# Swapping residues in a nanobody against RNA polymerase III subunit rpc9

The target is DNA-directed RNA polymerase III subunit rpc9 from Dictyosteliaceae, or possibly one domain of it.

Target sequence: MKIIKKDKEEIITNFEVLQLLKHKRRIEEQVLLNEFVNNVIRYLETTPASKQTIESVKECKKSVTKLADTSGCKILTGEMLQILNIAPSSEVEVHLVIEDCEDRIDAKEVLKEIKNSLGEEAVIRDEDNL

Starting nanobody, numbered sequentially along the chain: EVQLVESGGGLVQPGGSLRLSCAASGRTFGITIMGWYRQAPGKGRELVAGINRKGKVLGYADSVKGRFTISRDNAKNTLYLQMNSLRPEDTAVYYCAFKDRSLLLPGYGGFNYWGQGTLVTVSS

The two are predicted to dock like this:
Amino acid sequence: MKIIKKDKEEIITNFEVLQLLKHKRRIEEQVLLNEFVNNVIRYLETTPASKQTIESVKECKKSVTKLADTSGCKILTGEMLQILNIAPSSEVEVHLVIEDCEDRIDAKEVLKEIKNSLGEEAVIRDEDNL
Amino acid sequence: EVQLVESGGGLVQPGGSLRLSCAASGRTFGITIMGWYRQAPGKGRELVAGINRKGKVLGYADSVKGRFTISRDNAKNTLYLQMNSLRPEDTAVYYCAFKDRSLLLPGYGGFNYWGQGTLVTVSS
Repeated sequence: MKIIKKDKEEIITNFEVLQLLKHKRRIEEQVLLNEFVNNVIRYLETTPASKQTIESVKECKKSVTKLADTSGCKILTGEMLQILNIAPSSEVEVHLVIEDCEDRIDAKEVLKEIKNSLGEEAVIRDEDNL
Repeated sequence: EVQLVESGGGLVQPGGSLRLSCAASGRTFGITIMGWYRQAPGKGRELVAGINRKGKVLGYADSVKGRFTISRDNAKNTLYLQMNSLRPEDTAVYYCAFKDRSLLLPGYGGFNYWGQGTLVTVSS
């Protein structure tokens, strides 16, 4: 998800989008926009973003980057985005978000850092009984 | 575009075996990772096993290790899940899922294509 400023782009996580939308001031007359925003919030509440905090996101970025540095690997911006948005809960899911993971970094160690920062229940859905 | 169709589900007694198949059709050139998920009544969707394009098993859920085997047939574009020593707790709808490296948008689970599911019931 992108926010574009004049001559540069910033890429933000689903957590950051959720925080912006929850704290956005509403104009009552913008009924269709307000309903669209409500639908986006409802969707994001079913994603891992709903269980994240500023602190957990910062710690995840820090610990995964440090692990990559010690492994001689550089985690791409898009890969870090997917780590935070998907919050892998298994080694297989780490392979989904880090391209050529087998050749770059130990998926088990990445998963350990994700769980330590984002929590053991990193992928919690609002409707676990679906 | 890839279409996935699961088969092989059914009713089986505890201790029995089933072999699930997932047939893939369409443009499979970008597929890098394939997996099985399951969703038991009252639970969220759980990853069961994953395998990469080279046939290397990437992992199993702890609850199925030693009992389930993921495999694939490159010539037939088919993914398999051999389920042995089945338990009532294995009762679930089983889904296959494929990751396409060319699709960059993240989604739940990280997989791009999903089958419709096949029901496995383990009951006496």

All structures and binding effects here come from computation rather than experiment.

## G50W, G107I, Y108L and G109D

The first mutant combines G50W in CDR2 with G107I, Y108L and G109D in CDR3. The three glycines only graze the target (G50 at V92, G107 at I86, G109 at I86, E93 and L96), and Y108 has no consistent partner.

With these swaps, the complex is predicted to be far less stable. No reliable pose emerges, and the blame cannot be pinned on any one swap.

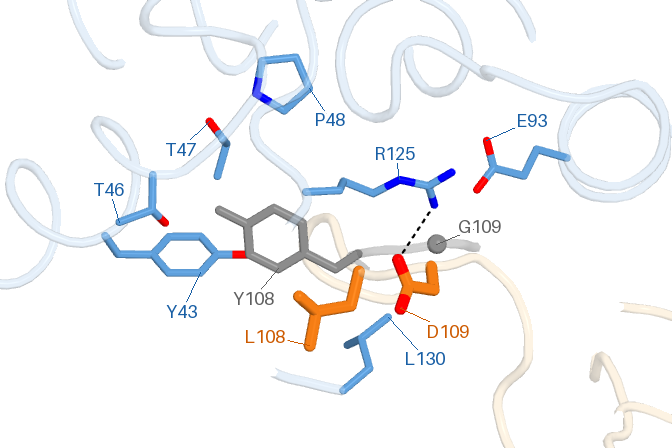
G109D and Y108L near target Y43, E93 and R125, with old side chains in gray, new ones in orange and target residues in blue. In every panel, a dashed line is a polar contact in that particular model; a bond that most other predictions lack is treated as absent in the text.

## F111I

In CDR3, F111 rests against target L96. Swapping it for isoleucine gives much poorer predicted binding. The nanobody no longer docks convincingly, perhaps because a smaller, branched side chain cannot cover the leucine as a flat ring does.

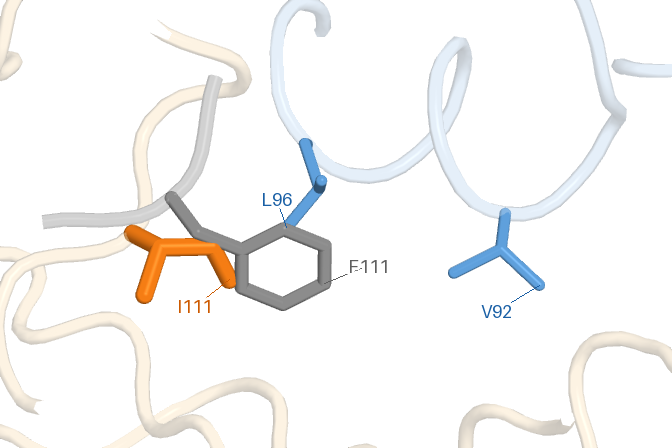
F111I beside target V92 and L96.

## G109V

This swap puts valine at G109, on the fringe of target I86, E93 and L96. The mutant is predicted to underperform the parent sequence. Its placement is uncertain, but the loop may need glycine's small size or flexibility.

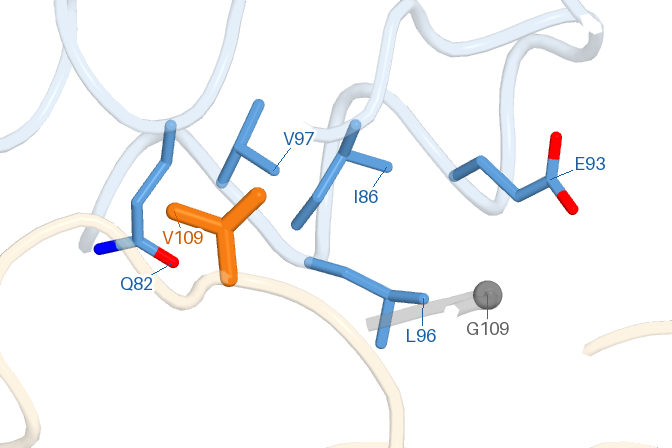
G109V laid onto the parent's pose, near target I86, E93 and L96.

## G50Y

Binder G50, which just brushes target V92, becomes tyrosine. The complex is expected to be more stable, and G50Y joins the parent sequence.

Y50 lies against target V92 and H95, and the pose shifts. Binder L58 gains contact with target E102, and binder L105 with target I86 and L96, while framework Y37 loses its hydrogen bond to target E93. The ring probably fills a gap along the helix, and the added packing seems to outweigh the lost bond.

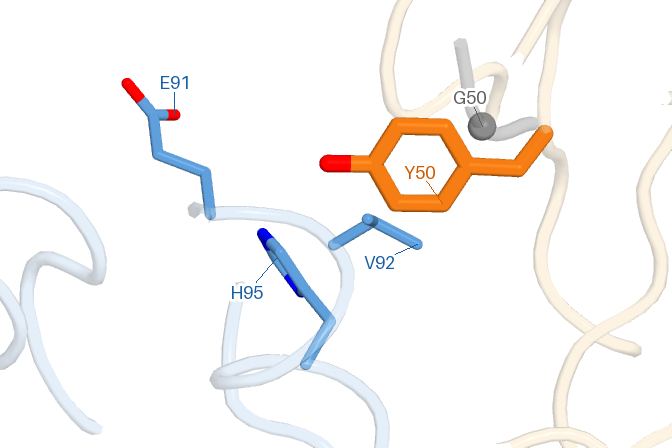
G50Y beside target E91, V92 and H95.

## I33V, L105I, Y108F and G109W

In CDR1, I33 sits against target H95 and L96, while L105 in CDR3 covers target I86, L96 and V97. Binder Y108 and G109 make only glancing contacts. Modelling the four swaps together suggests poorer binding.

W109 spreads across target I86, E93, R125, N129 and L130, but V33 lets go of target H95 and I105 has no stable partner. The tryptophan's gains may not repay the packing lost around the hydrophobic patch.

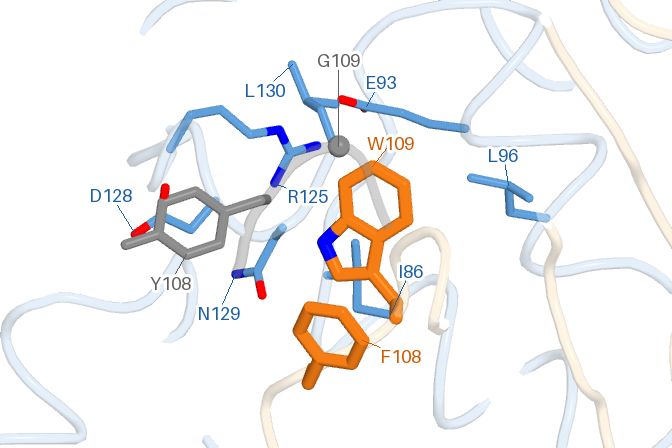
G109W and Y108F near target I86, E93, R125 and N129, with the old binder laid onto the new pose.

## L58Y

L58 in CDR2 leans on target H95 and E102. With tyrosine here, the nanobody falls far behind the parent sequence in the predictions. It finds no clear pose, possibly because the longer, rigid side chain does not fit where binder Y50 also meets H95.

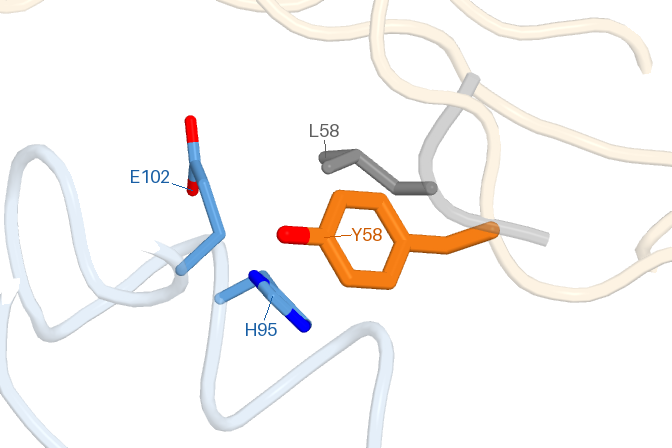
L58Y laid onto the parent's pose, beside target H95 and E102.

## L104P

Proline replaces L104, a CDR3 residue that skims target Q82. The modelled complex becomes more stable, so L104P is carried forward.

P104 has no lasting contact of its own, but binder N52 now nestles against target E102, and binder R53 forms a salt bridge with target D100. Proline restricts the backbone and may hold CDR3 in a shape that seats the whole nanobody better.

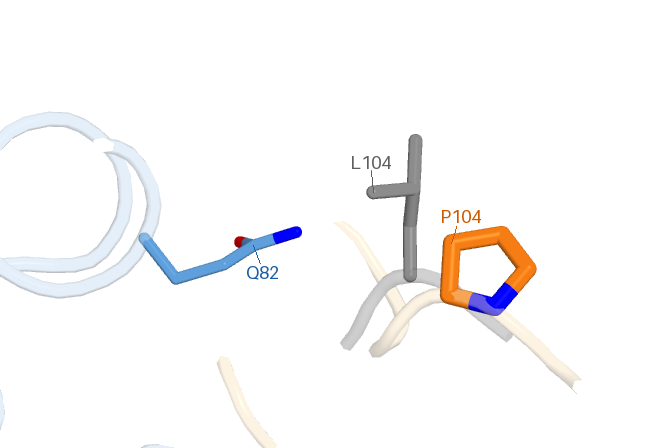
L104P with target Q82.

## G107I

Binder G107 lightly touches target Y43 and I86. Modelling isoleucine here suggests essentially unchanged binding, and the parent sequence keeps its glycine. I107 does reach target T47 and N85, but these polar residues may offer a hydrophobic side chain little reward.

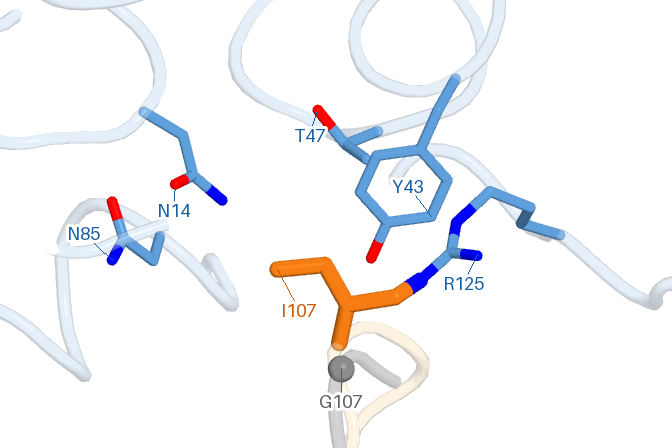
G107I near target Y43, T47 and N85.

## F29S, Y50G, Y108P and G109H

F29 in CDR1 has no regular partner, Y50 covers target V92 and H95, Y108 now meets target D126, and G109 is barely engaged. The mutant bearing all four swaps is predicted to underperform the parent sequence.

The pose shifts, and binder H109 and Y37 both hydrogen-bond to target E93. However, CDR2 loses the tyrosine's packing, its packing against target E102 and its salt bridge to target D100. Undoing G50Y is a plausible cause, though the other swaps may contribute.

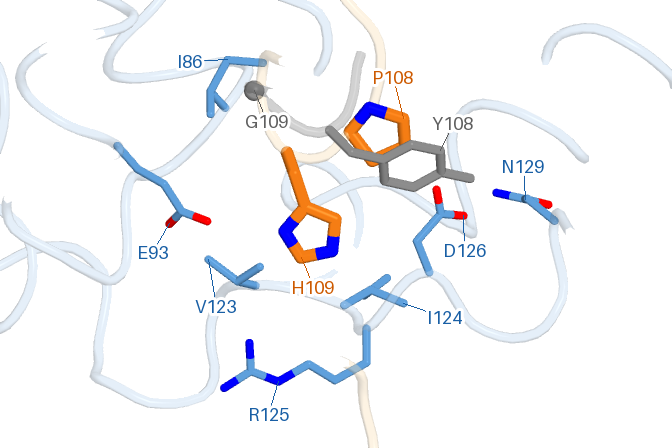
G109H and Y108P near target E93, D126 and N129.

## Y50M

Here methionine replaces the binder's Y50 ring against target V92 and H95. The complex is expected to be far less stable. No dependable pose remains, which suggests that a flexible hydrophobic chain is a poor substitute for tyrosine.

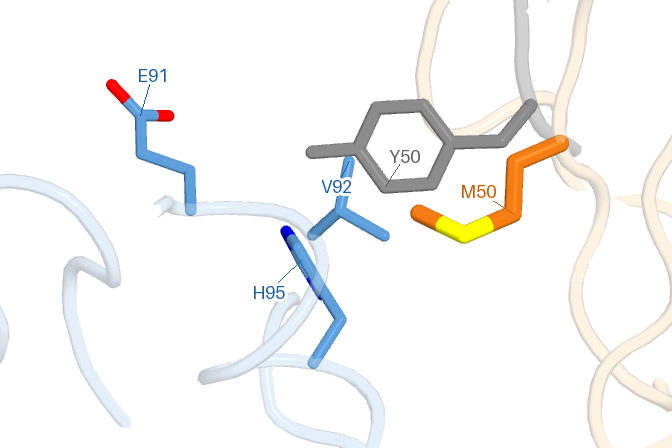
Y50M beside target E91, V92 and H95.

## G109W

Tryptophan returns, now alone, at binder G109 on the edge of target I86, E93 and L96. The calculation points to poorer binding. Despite its size, W109 holds no steady contact, again hinting that this spot in the loop suits glycine.

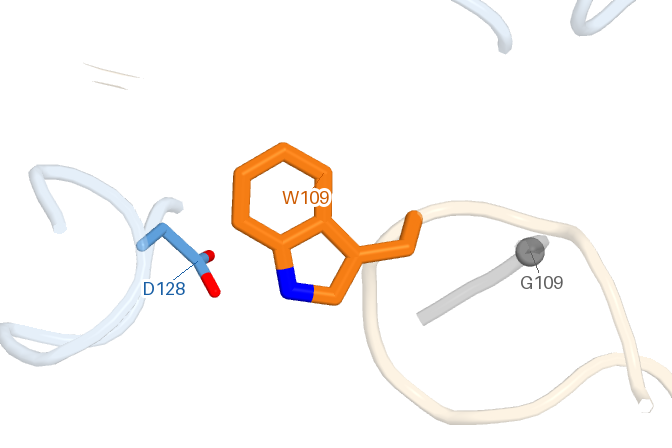
G109W with target D128, the old binder laid onto the new pose.

## Y50L

This mutant offers target V92 and H95 a leucine in place of Y50. It is predicted to trail the parent sequence by a wide margin and has no trustworthy pose. As with methionine, hydrophobicity seems insufficient without tyrosine's flat ring or hydroxyl. Even glycine allows docking, so an ill-fitting side chain may be worse than none.

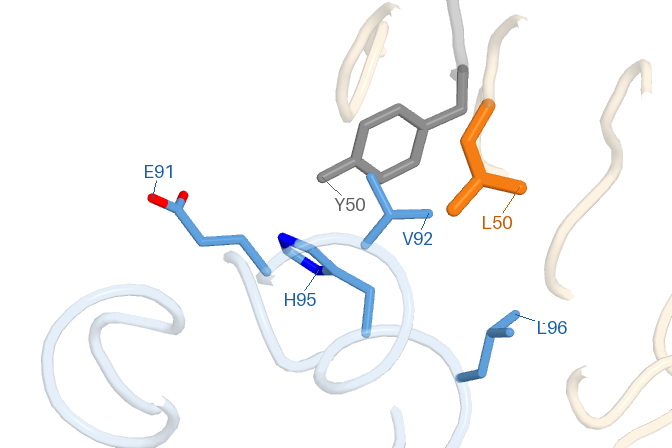
Y50L near target V92, H95 and L96.

## Y50Q, L105F, Y108Q and G110I

These swaps alter binder Y50 (on target V92 and H95), L105 (on target I86, L96 and V97), Y108 (on target D126) and G110 (grazing target L96). Together they leave the predicted complex far less stable. No contacts can be assigned with confidence. Losing Y50 fits the earlier results, but its share is not isolated.

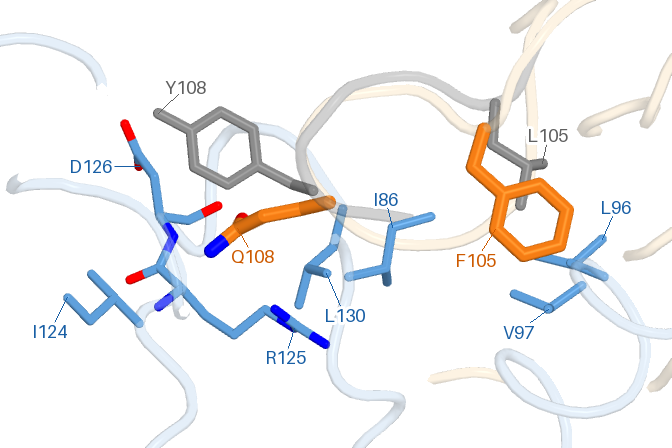
L105F and Y108Q laid onto the parent's pose, near target I86, L96, V97 and D126.

## I33V

Binder I33 spans target H95 and L96, and valine shortens it by one carbon. Modelling suggests weaker binding. V33 keeps L96 but loses H95, so isoleucine's extra reach probably matters.

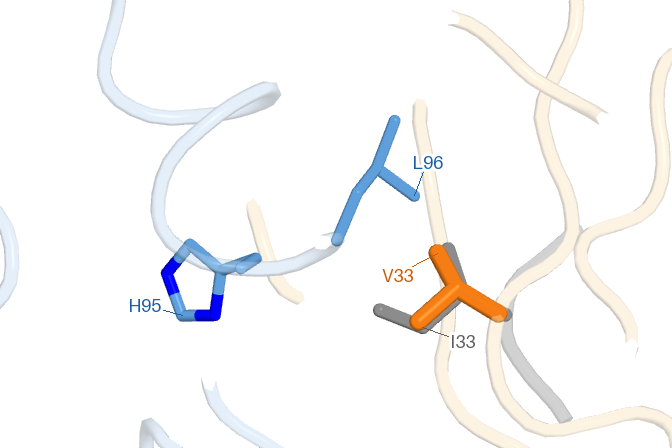
I33V beside target H95 and L96.

## R53Q

R53 in CDR2 pairs its positive charge with target D100. The glutamine mutant performs like the parent sequence in the predictions and is not kept. Q53 hydrogen-bonds to the same aspartate, so a neutral polar contact appears to serve about as well.

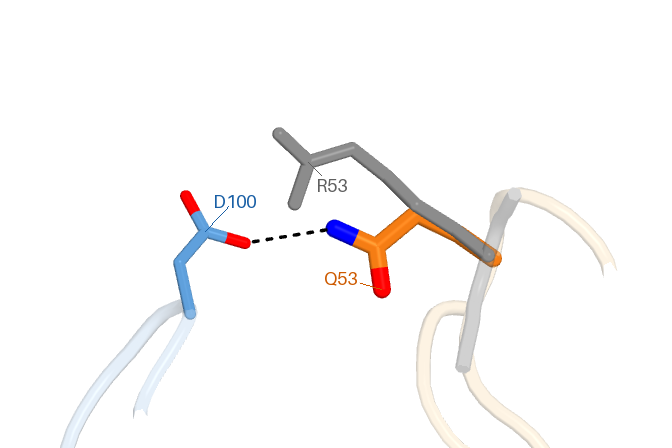
R53Q with target D100.

## Y108R

Arginine replaces binder Y108, which lies against target D126. The complex is expected to be about as stable as before, and tyrosine stays. R108 hydrogen-bonds to the backbone of D126, apparently trading one contact for another of similar worth.

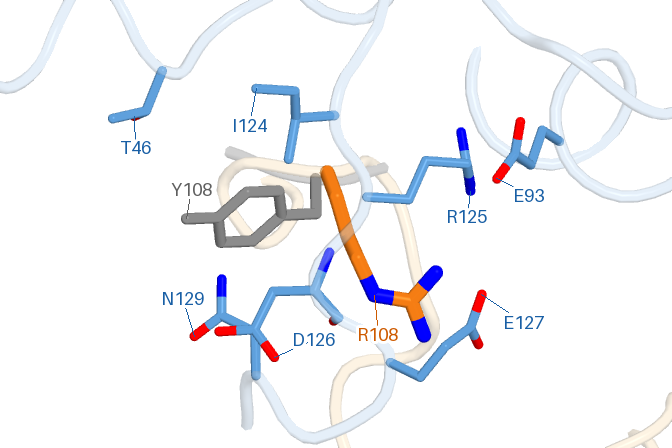
Y108R near target R125, D126 and E127.

## L105V, G107I, G110L and F111W

All four swaps fall in CDR3. L105 covers target I86, L96 and V97, F111 meets target V92 and L96, and the two glycines hardly touch the surface. Modelling the set suggests better binding, and all four enter the parent sequence.

L110 now presses on target I86, E93 and L96. V105 moves to target Q82, I107 meets target Y43, and W111 contacts target L96 and L130, the latter shared with framework Y37. Leucine may take over the patch that position 105 vacates while tryptophan keeps a ring on L96, but the credit belongs to the group.

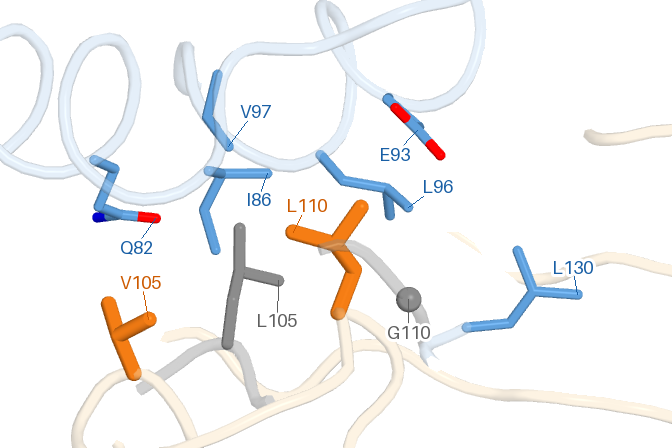
G110L and L105V near target Q82, I86, E93 and L96.

## F29S

Serine replaces F29, the CDR1 residue with no consistent target contact. This mutant is predicted to outperform the parent sequence, and the swap is kept.

S29 has no steady partner either. Binder V105 gains target I86, while binder R53 loses its salt bridge to target D100 and binder W111 loses target L130. These changes do not readily explain the gain.

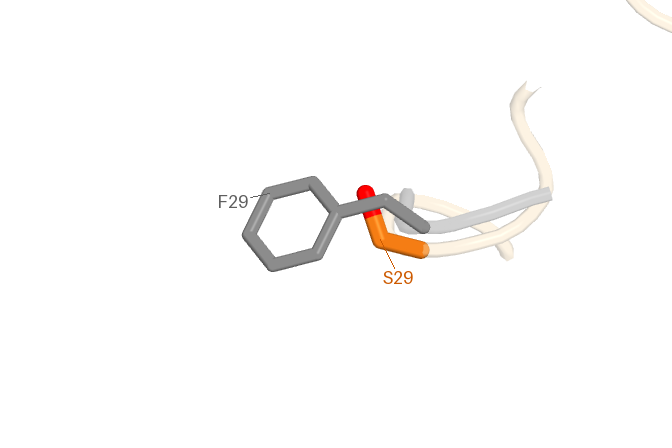
F29S, with no target residue close enough to be drawn.

## The final design

The best design carries F29S, G50Y, L104P, L105V, G107I, G110L and F111W. It is predicted to bind far better than the starting nanobody, with a confidently modelled interface.

Final sequence: EVQLVESGGGLVQPGGSLRLSCAASGRTSGITIMGWYRQAPGKGRELVAYINRKGKVLGYADSVKGRFTISRDNAKNTLYLQMNSLRPEDTAVYYCAFKDRSLPVPIYGLWNYWGQGTLVTVSS

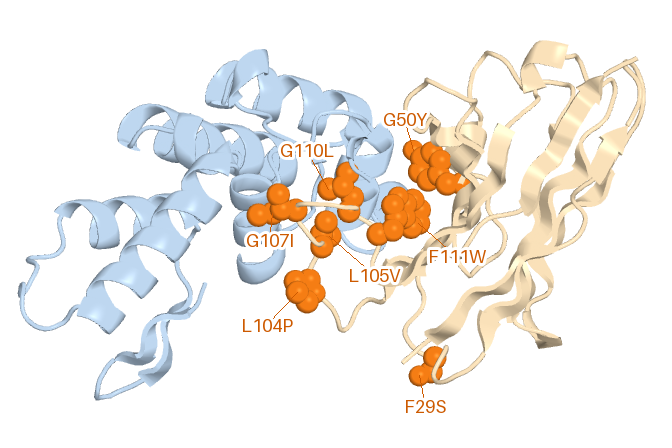
The whole final complex, with the target in pale blue, the binder in pale orange and side chains that differ from the start as orange spheres.

## What this target wants from a binder

The predictions favor close packing on the target's helical surface at V92, H95 and L96. On the binder, that means isoleucine at 33, tyrosine at 50, leucine at 58 and an aromatic ring at 111. They also favor hydrophobic cover around target I86, supplied by binder V105, I107 and L110, which arrive as a set with W111. Proline at 104 and serine at 29 appear to help indirectly.

Polar contacts surround this core. In the final model, binder N52 hydrogen-bonds to target E102 and binder Y108 to target T46, while binder K54 and R101 form salt bridges with target D103 and E99, respectively. There seems to be some freedom at the rim, since R53Q and Y108R change little.

The predictions argue against aliphatic replacements for the rings at binder positions 50 and 111, a shorter side chain at 33 and tyrosine at 58. They also favor leaving G109 alone, as every mutant that replaces it fares worse, even when the new side chain adds contacts.